# Reading the interface between a nanobody and glutathione peroxidase

The starting design is a nanobody (VHH) of 121 residues that settles into no reliable position on its target, a glutathione peroxidase from Basidiomycota. Every structure and effect described here is computed, and none is measured.

Target sequence: MTSEEIKKKVEDAINDHAIVAFTKSHCPYCKATKKTFEELNKEIHVVELDQCEDGAEIQAYLKTKTGQGTVPNIFIHQNHIGGNSDLQKLKEEGELLKMFH

Starting design: QVQLVESGGGLVQAGDSLRLSCAASGLTLSTHYSGWFRQAPGREREFVASIDPAGGTDYGTDSVKGRFAISRDNAKNTMYLQMNSLKPEDTAVYYCAASSLSSYIGPGSYWGQGTQVTVSS

Computed backbone of the complex, before any changes:
């Protein structure tokens, strides 16, 4: 895919869904992220980068956009949250539920 | 109250260098993830460089990595972006930012007002 096609794919995923995570299928932190949203009864859109031909290019674009080159890479209402440790910290501090509204 | 104040922007010619400063008050930069983002007209804001509490640095693109250097002076509570070999495509408003809640610049982060850098050909 061209760089403009990669950008559109990423931005559409972020804009079209309230919660989106860019993940890899064998990543324990990605599994923990999914479990966290499941326990909160929140729907999550998942883009599995190791299941996409363009996964490496998507991951590179996300680093240019956010500064984060790792998975899981989590967005809530188009706001960049970070990875699983950042999600867990927000939950522990009572700040996560505020982001769904 | 937390304030981040950028300075050092201006109009320069291609090939010139500039050093941006971000003076912080109300927080200690050495205990926060902090960095620089930039936004050119008609484009989305993009990550330029970051520095973590241990002094580890990261950069957004290969073009930036070879030309820009982020640093921090803990005694002055000030972060810097040294920009060398400037190109017209580096023209943007440059923002400094520091995280309040996470390892990245995201929700609840503090942002400066921005400083304009214009690079003419």
């Amino acid at each position: 895919m061209t760089s403009e096609e990669i950008k559109k794919k990423v931005e559409d995923a972020i804009n079209d869904h309230a919660i989106v995570a860019f993940t890899k299928s064998h990543c324990p932190y990605c599994k923990a992220t999914k479990k966290t949203f499941e326990e909160l009864n929140k729907e999550i859109h998942v883009v599995e980068l190791d299941q996409c031909e363009d996964g490496a290019e998507i991951q590179a674009y996300l680093k240019t956009k956010t500064g984060q080159g790792t998975v899981p890479n989590i967005f809530i209402h188009q706001n960049h949250i970070g990875g699983n440790s950042d999600l867990q910290k927000l939950k522990e501090e009572g700040e996560l539920l505020k982001m769904f509204h | 109250q937390v304030q981040l104040v950028e300075s050092g922007g201006g109009l320069v010619q291609a090939g010139d260098s500039l050093r941006l400063s971000c003076a912080a008050s109300g927080l200690t930069l050495s205990t926060h993830y902090s960095g620089w983002f930039r936004q050119a007209p008609g484009r989305e804001r993009e990550f330029v460089a970051s520095i973590d509490p241990a002094g580890g640095t990261d950069y957004g693109t290969d073009s930036v990595k070879g030309r820009f250097a982020i640093s921090r002076d803990n005694a002055k509570n000030t972060m810097y972006l040294q920009m060398n070999s400037l190109k017209p495509e580096d023209t943007a408003v440059y923002y400094c930012a520091a995280s309040s809640l996470s390892s990245y610049i995201g929700p609840g982060s503090y942002w400066g007002q921005g400083t304009q850098v214009t690079v003419s050909s």

Residues are numbered sequentially along each chain, not by an antibody scheme. Each candidate mutates the working design, the best so far, and is compared with it.

## Leu101Ile

Leu101, in the binder's CDR3, has no assignable contacts. Is Leu101Ile tolerated without loss of affinity?

Prediction: Yes, affinity is about unchanged. Ile101 rests against the target's Leu90, but this hydrophobic contact brings no clear gain, so leucine stays.

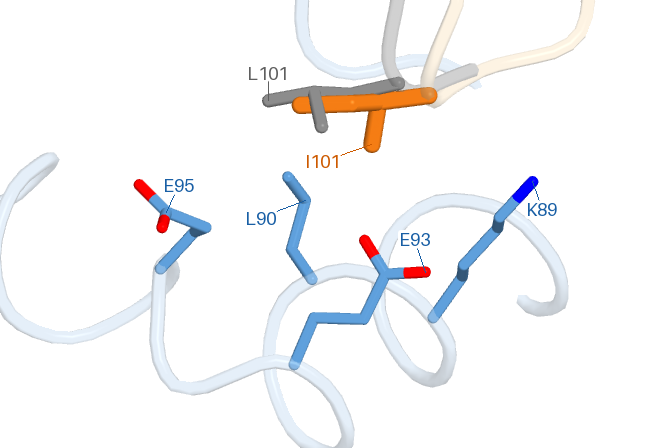
Leu101Ile near target Lys89, Leu90, Glu93 and Glu95, with the old side chain gray, the new one orange and target residues blue. These views use one predicted model apiece and draw its polar contacts as dashes; the text counts only contacts that most of the models share.

## Asp58Glu

Asp58, in CDR2, also has no defined partner. Which binds more strongly, Asp58Glu or the working design?

Prediction: The working design. Glutamate keeps the charge and adds length, but neither design docks reliably, so contacts cannot explain the loss.

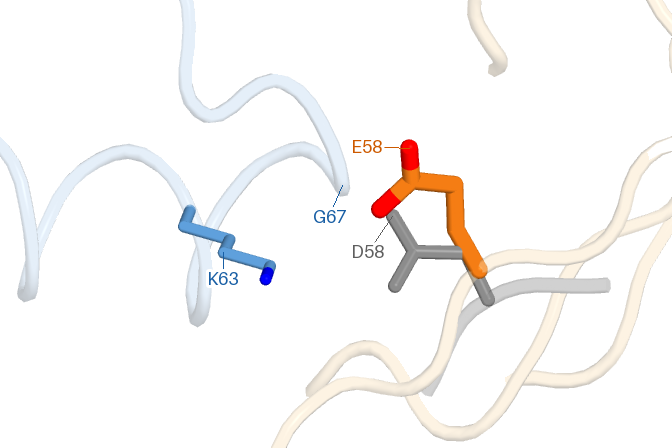
Asp58Glu with target Lys63 and Gly67.

## Pro107Gly

Pro107, in CDR3, has no established contacts. Does Pro107Gly make the binder less sticky?

Prediction: No, it is about equally sticky. Glycine should loosen the loop, but the placement remains uncertain. Proline stays.

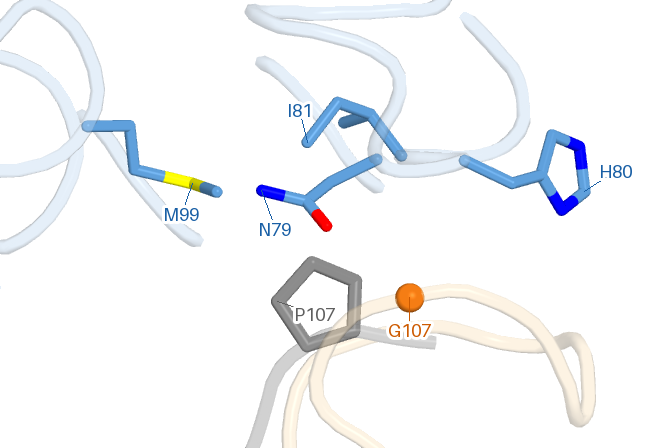
Pro107Gly with target Asn79, His80, Ile81 and Met99.

## Gly108Arg

Gly108, in CDR3, has no side chain and no known partner. Does affinity survive Gly108Arg?

Prediction: Yes, and it even improves. The binder now adopts a defined pose, with Arg108 against the target's Met99, perhaps steadied by the long hydrocarbon stem of arginine. This candidate becomes the working design.

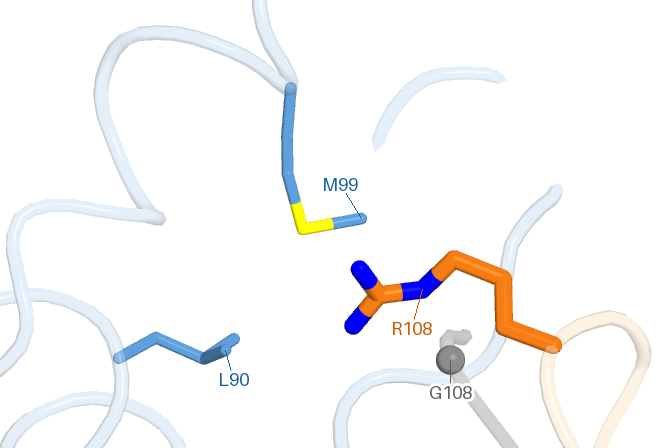
Gly108Arg with target Leu90 and Met99.

## Asp58Tyr

The binder's Asp58 now forms a salt bridge with Lys63 on a target helix. Which binds more strongly, Asp58Tyr or the working design?

Prediction: The working design, by far. The candidate no longer docks reliably. Losing the charge pair probably matters, though the earlier glutamate result suggests that length counts too.

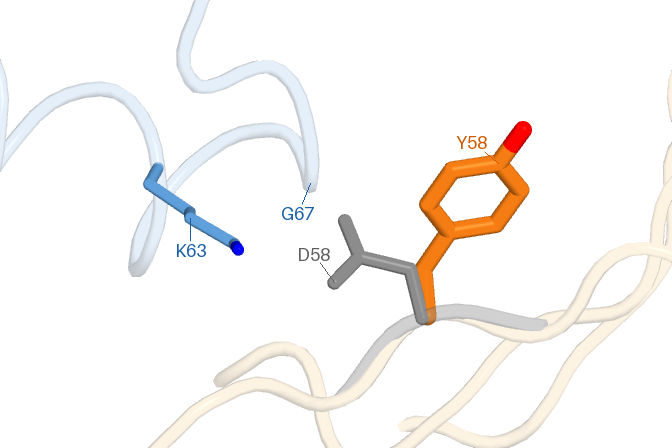
Asp58Tyr laid onto the earlier pose, with target Lys63 and Gly67.

## Tyr59Lys and Tyr104Lys

Tyr59 in CDR2 grazes the target's Lys63, while Tyr104 in CDR3 lies against its Gly67, Gln68, His80 and Gly82. Do Tyr59Lys and Tyr104Lys make the binder less sticky?

Prediction: Yes, much less, and the pose becomes uncertain. Positive charge near Lys63 or in the largely uncharged patch under position 104 could be responsible, but the effects cannot be separated.

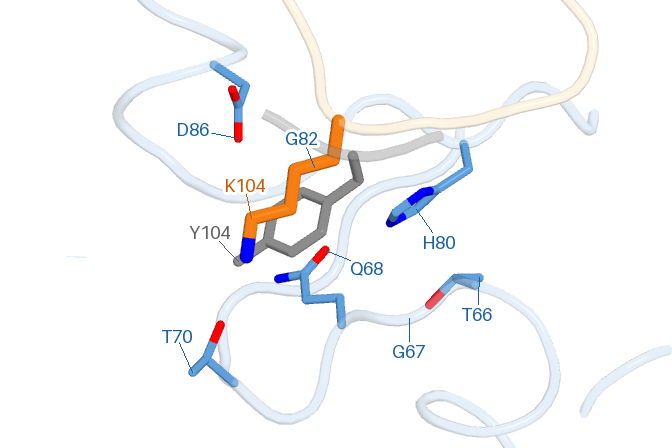
Tyr104Lys laid onto the earlier pose, with target Thr66, Gly67, Gln68, His80 and Gly82.

## Ser103Lys and Tyr104His

Ser103 in CDR3 hydrogen-bonds to the target's Asp86 through both backbone and side chain, and Tyr104 covers the patch around Gly67 and His80. Are Ser103Lys and Tyr104His tolerated together?

Prediction: No, affinity is lost, along with the defined pose. Lysine could in principle pair with Asp86 but may be too long to replace serine. The histidine could equally be responsible.

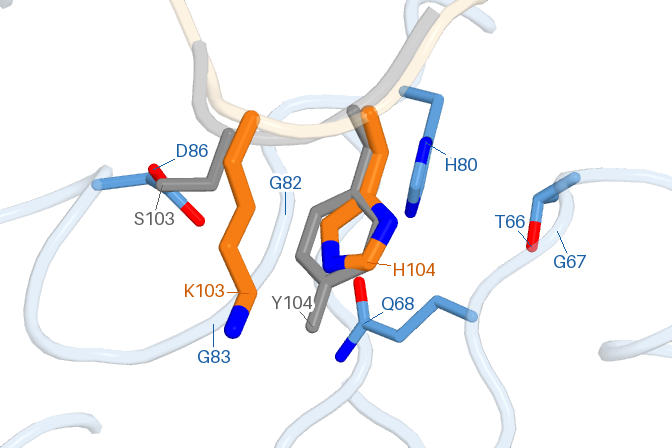
Ser103Lys and Tyr104His with target Gly67, His80, Gly82 and Asp86.

## Arg108His

The binder's Arg108 leans on the target's Met99. How does Arg108His rank against the working design?

Prediction: The working design binds more strongly, and the candidate has no dependable placement. Shorter and mostly neutral, histidine may lack the reach or charge that arginine supplies.

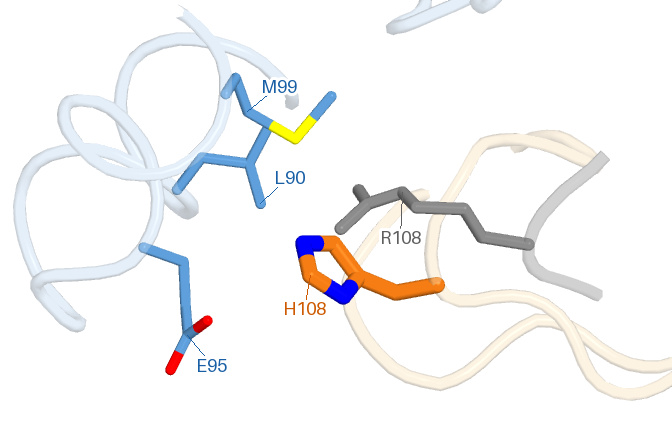
Arg108His with target Leu90, Glu95 and Met99.

## Tyr59His

The binder's Tyr59 makes only glancing contact with the target's Lys63. Does Tyr59His make the binder less sticky?

Prediction: Yes, and the docking becomes unreliable. So light a contact hardly explains the loss; tyrosine may instead help shape the binder around CDR2.

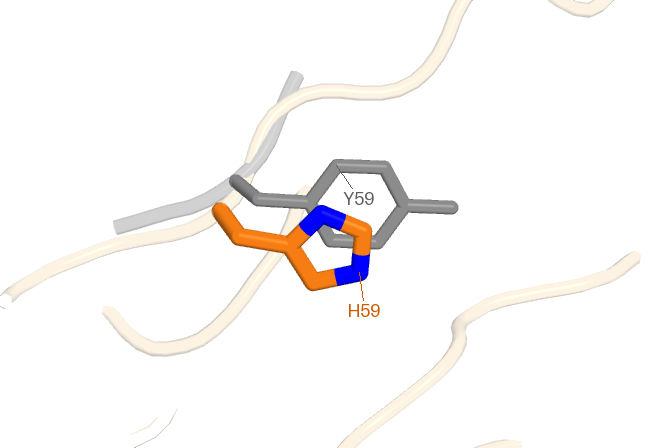
Tyr59His, with no target residue close enough to draw.

## Tyr59Trp

A larger ring replaces the same tyrosine at the edge of the target's Lys63. Is Tyr59Trp tolerated without loss of affinity?

Prediction: No, affinity falls sharply, and no clear pose remains. Both smaller and larger rings fare worse, suggesting a specific fit for tyrosine.

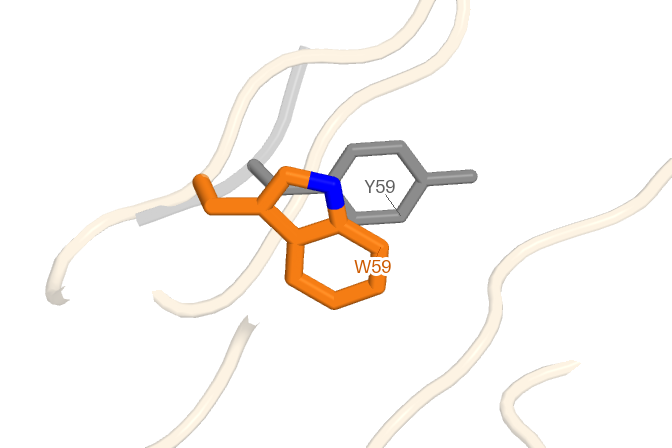
Tyr59Trp, with no target residue close enough to draw.

## Ser34Met and Tyr104Pro

Ser34 in CDR1 makes no lasting contact with the target, while Tyr104 lies against its Gly67, Gln68, His80 and Gly82. Which binds more strongly, the working design or the candidate with Ser34Met and Tyr104Pro?

Prediction: The candidate appears far stronger and becomes the working design. The pose shifts, with Pro104 just brushing the target's Thr66 and Met34 making no consistent contact. The binder's Ser100 gains a backbone hydrogen bond to Lys89, and its Leu101 settles against Asp86 and Lys89. Meanwhile, Ser103 lets go of Asp86 and Arg108 leaves Met99. A reshaped CDR3 may explain the gain, but neither mutation can be credited alone.

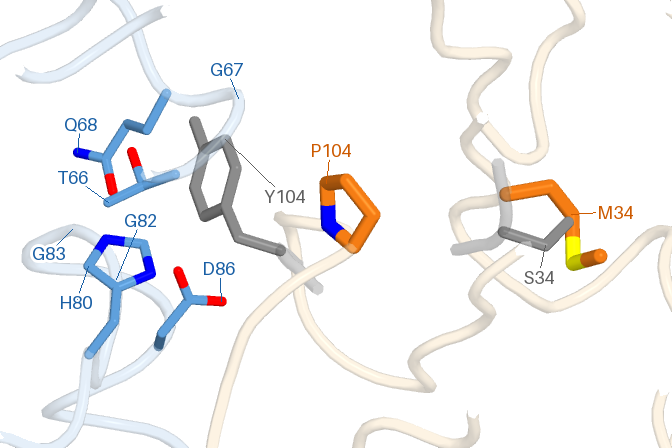
Ser34Met and Tyr104Pro, with target Thr66, Gly67, His80 and Asp86.

## Ser100Asn

Ser100 in CDR3 hydrogen-bonds through its backbone to the target's Lys89. Does Ser100Asn make the binder less sticky?

Prediction: Yes. Asn100 keeps that bond, but the binder's Ile105 loses its packing with the target's His80, and Arg108 moves away from Lys89. The larger side chain may nudge the loop out of place.

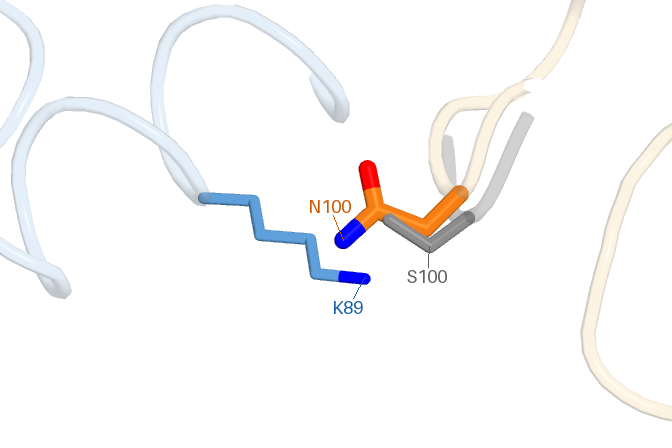
Ser100Asn with target Lys89.

## Pro107Asp

The binder's Pro107 now nestles against the target's Ile81, Leu90 and Met99. Can affinity withstand Pro107Asp?

Prediction: No, the loss is large and the pose becomes uncertain. Burying a charge in this hydrophobic patch is probably costly. Glycine was neutral here, but it carries no charge and was tried before the binder had a defined pose.

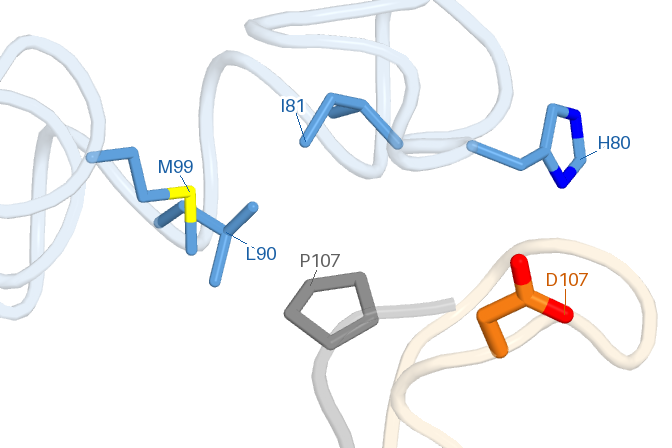
Pro107Asp laid onto the earlier pose, with target His80, Ile81, Leu90 and Met99.

## Ser102Gly

Ser102 in CDR3 hydrogen-bonds to the target's Ser85 and Asp86, and its backbone also bonds to Asp86. How does Ser102Gly rank against the working design?

Prediction: The working design binds more strongly. Gly102 retains only the backbone bond, and the binder's Pro107 slips off Leu90. The serine hydroxyl probably helps anchor the loop.

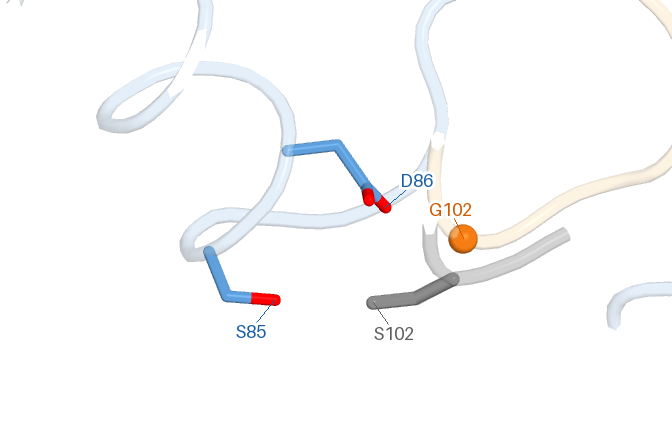
Ser102Gly with target Ser85 and Asp86.

## Ser102Gly and Pro107Val

The binder's Ser102 bonds to the target's Ser85 and Asp86, and its Pro107 touches Ile81, Leu90 and Met99. Do Ser102Gly and Pro107Val together make it less sticky?

Prediction: Yes, much less. Gly102 again keeps only its backbone bond. Val107 touches Ile81 and Met99 and adds a backbone-to-backbone bond with His80, but the binder's Leu101 parts from Lys89 and its Ile105 no longer lies against His80. The loss exceeds that of Ser102Gly alone, suggesting that proline's ring helps hold the loop in this pose.

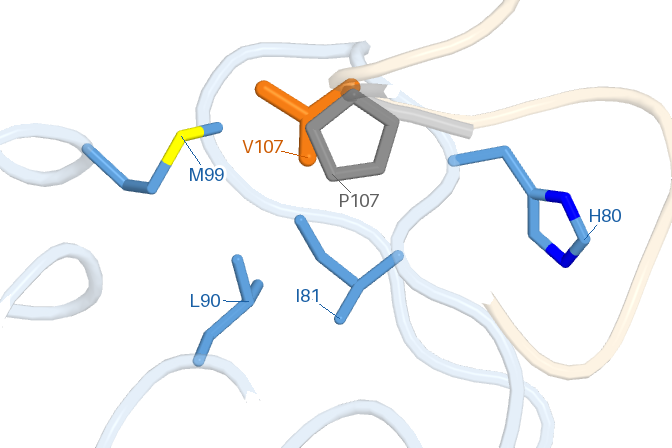
Pro107Val with target His80, Ile81, Leu90 and Met99.

## Pro104Leu

The binder's Pro104 only skims the target's Thr66. Is Pro104Leu tolerated without loss of affinity?

Prediction: Yes, affinity even improves, making this the working design. Leu104 has no persistent target contact, but neighbouring Ser103 gains a hydrogen bond to His80. The backbone bonds from Ser100 to Lys89 and from Ile105 to His80 disappear, as does Pro107's contact with Ile81. The benefit seems indirect, perhaps from letting the loop resettle.

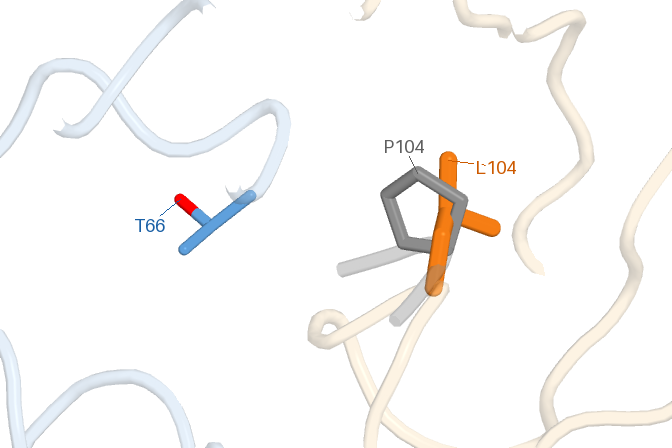
Pro104Leu with target Thr66.

## Asp58Trp and Gly106Leu

The binder's Asp58 pairs with the target's Lys63, and Gly106 in CDR3 lightly touches its His80. Which binds more strongly, the working design or the candidate with Asp58Trp and Gly106Leu?

Prediction: The working design, by far. Trp58 finds no stable partner, while Leu106 presses against His80 and Ile81. The binder's Glu46 gains contact with Thr64 and its Pro107 with Asn79, but Phe47 leaves Lys63, Leu101 leaves Asp86 and Arg108 moves away from Lys89. Losing the salt bridge is a plausible cause, as with Asp58Tyr, though Leu106 may contribute.

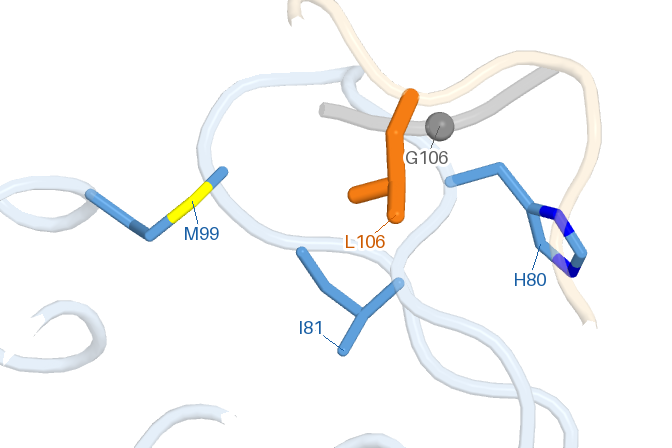
Gly106Leu with target His80, Ile81 and Met99.

## The final design

The best design overall carries Ser34Met, Tyr104Leu (by way of proline) and Gly108Arg. It is predicted to bind far more strongly than the start, with a well-defined interface.

Final sequence: QVQLVESGGGLVQAGDSLRLSCAASGLTLSTHYMGWFRQAPGREREFVASIDPAGGTDYGTDSVKGRFAISRDNAKNTMYLQMNSLKPEDTAVYYCAASSLSSLIGPRSYWGQGTQVTVSS

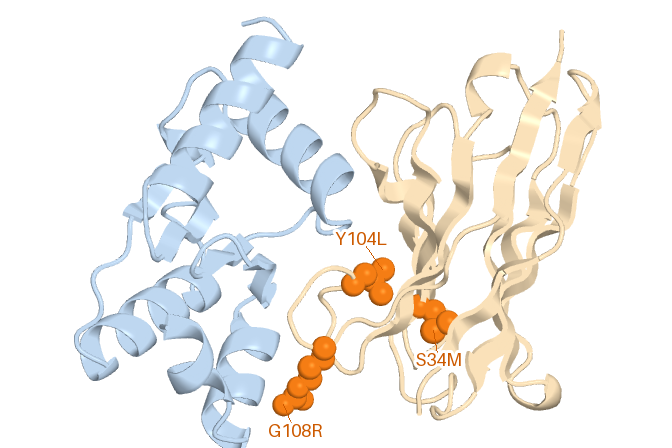
The final complex, with the target pale blue, the binder pale orange and the side chains that differ from the start as orange spheres.

## What this target wants from a binder

On one side of the site, the predictions favor a short acid at binder position 58 to pair with the target's Lys63, and tyrosine at 59, whose backbone bonds to the same lysine. The framework adds contacts that no candidate tests directly: Phe37 meets the target's Thr66, Phe47 covers Lys63, Thr64 and Gly67, and Glu44 forms a salt bridge with Lys7.

In CDR3, they favor small polar side chains at 102 and 103, where serines bond to the target's Asp86 and His80 respectively, and serine over asparagine at 100. Nonpolar residues supply the packing: Leu101 against Asp86, Lys89 and Leu90, Ile105 against Thr66 and His80, and Pro107 against Leu90 and Met99. Arginine suits 108, where it ends up paired with Glu93 despite the positive Lys89 nearby. Leucine is preferred to proline at 104, alongside Met34, although neither holds the target directly.

The predictions argue against a longer or aromatic residue at 58, other rings at 59, glycine at 102, an acid at 107 and histidine at 108. Lysine at 59, 103 or 104 and leucine at 106 also warrant caution, though each appears only alongside another mutation.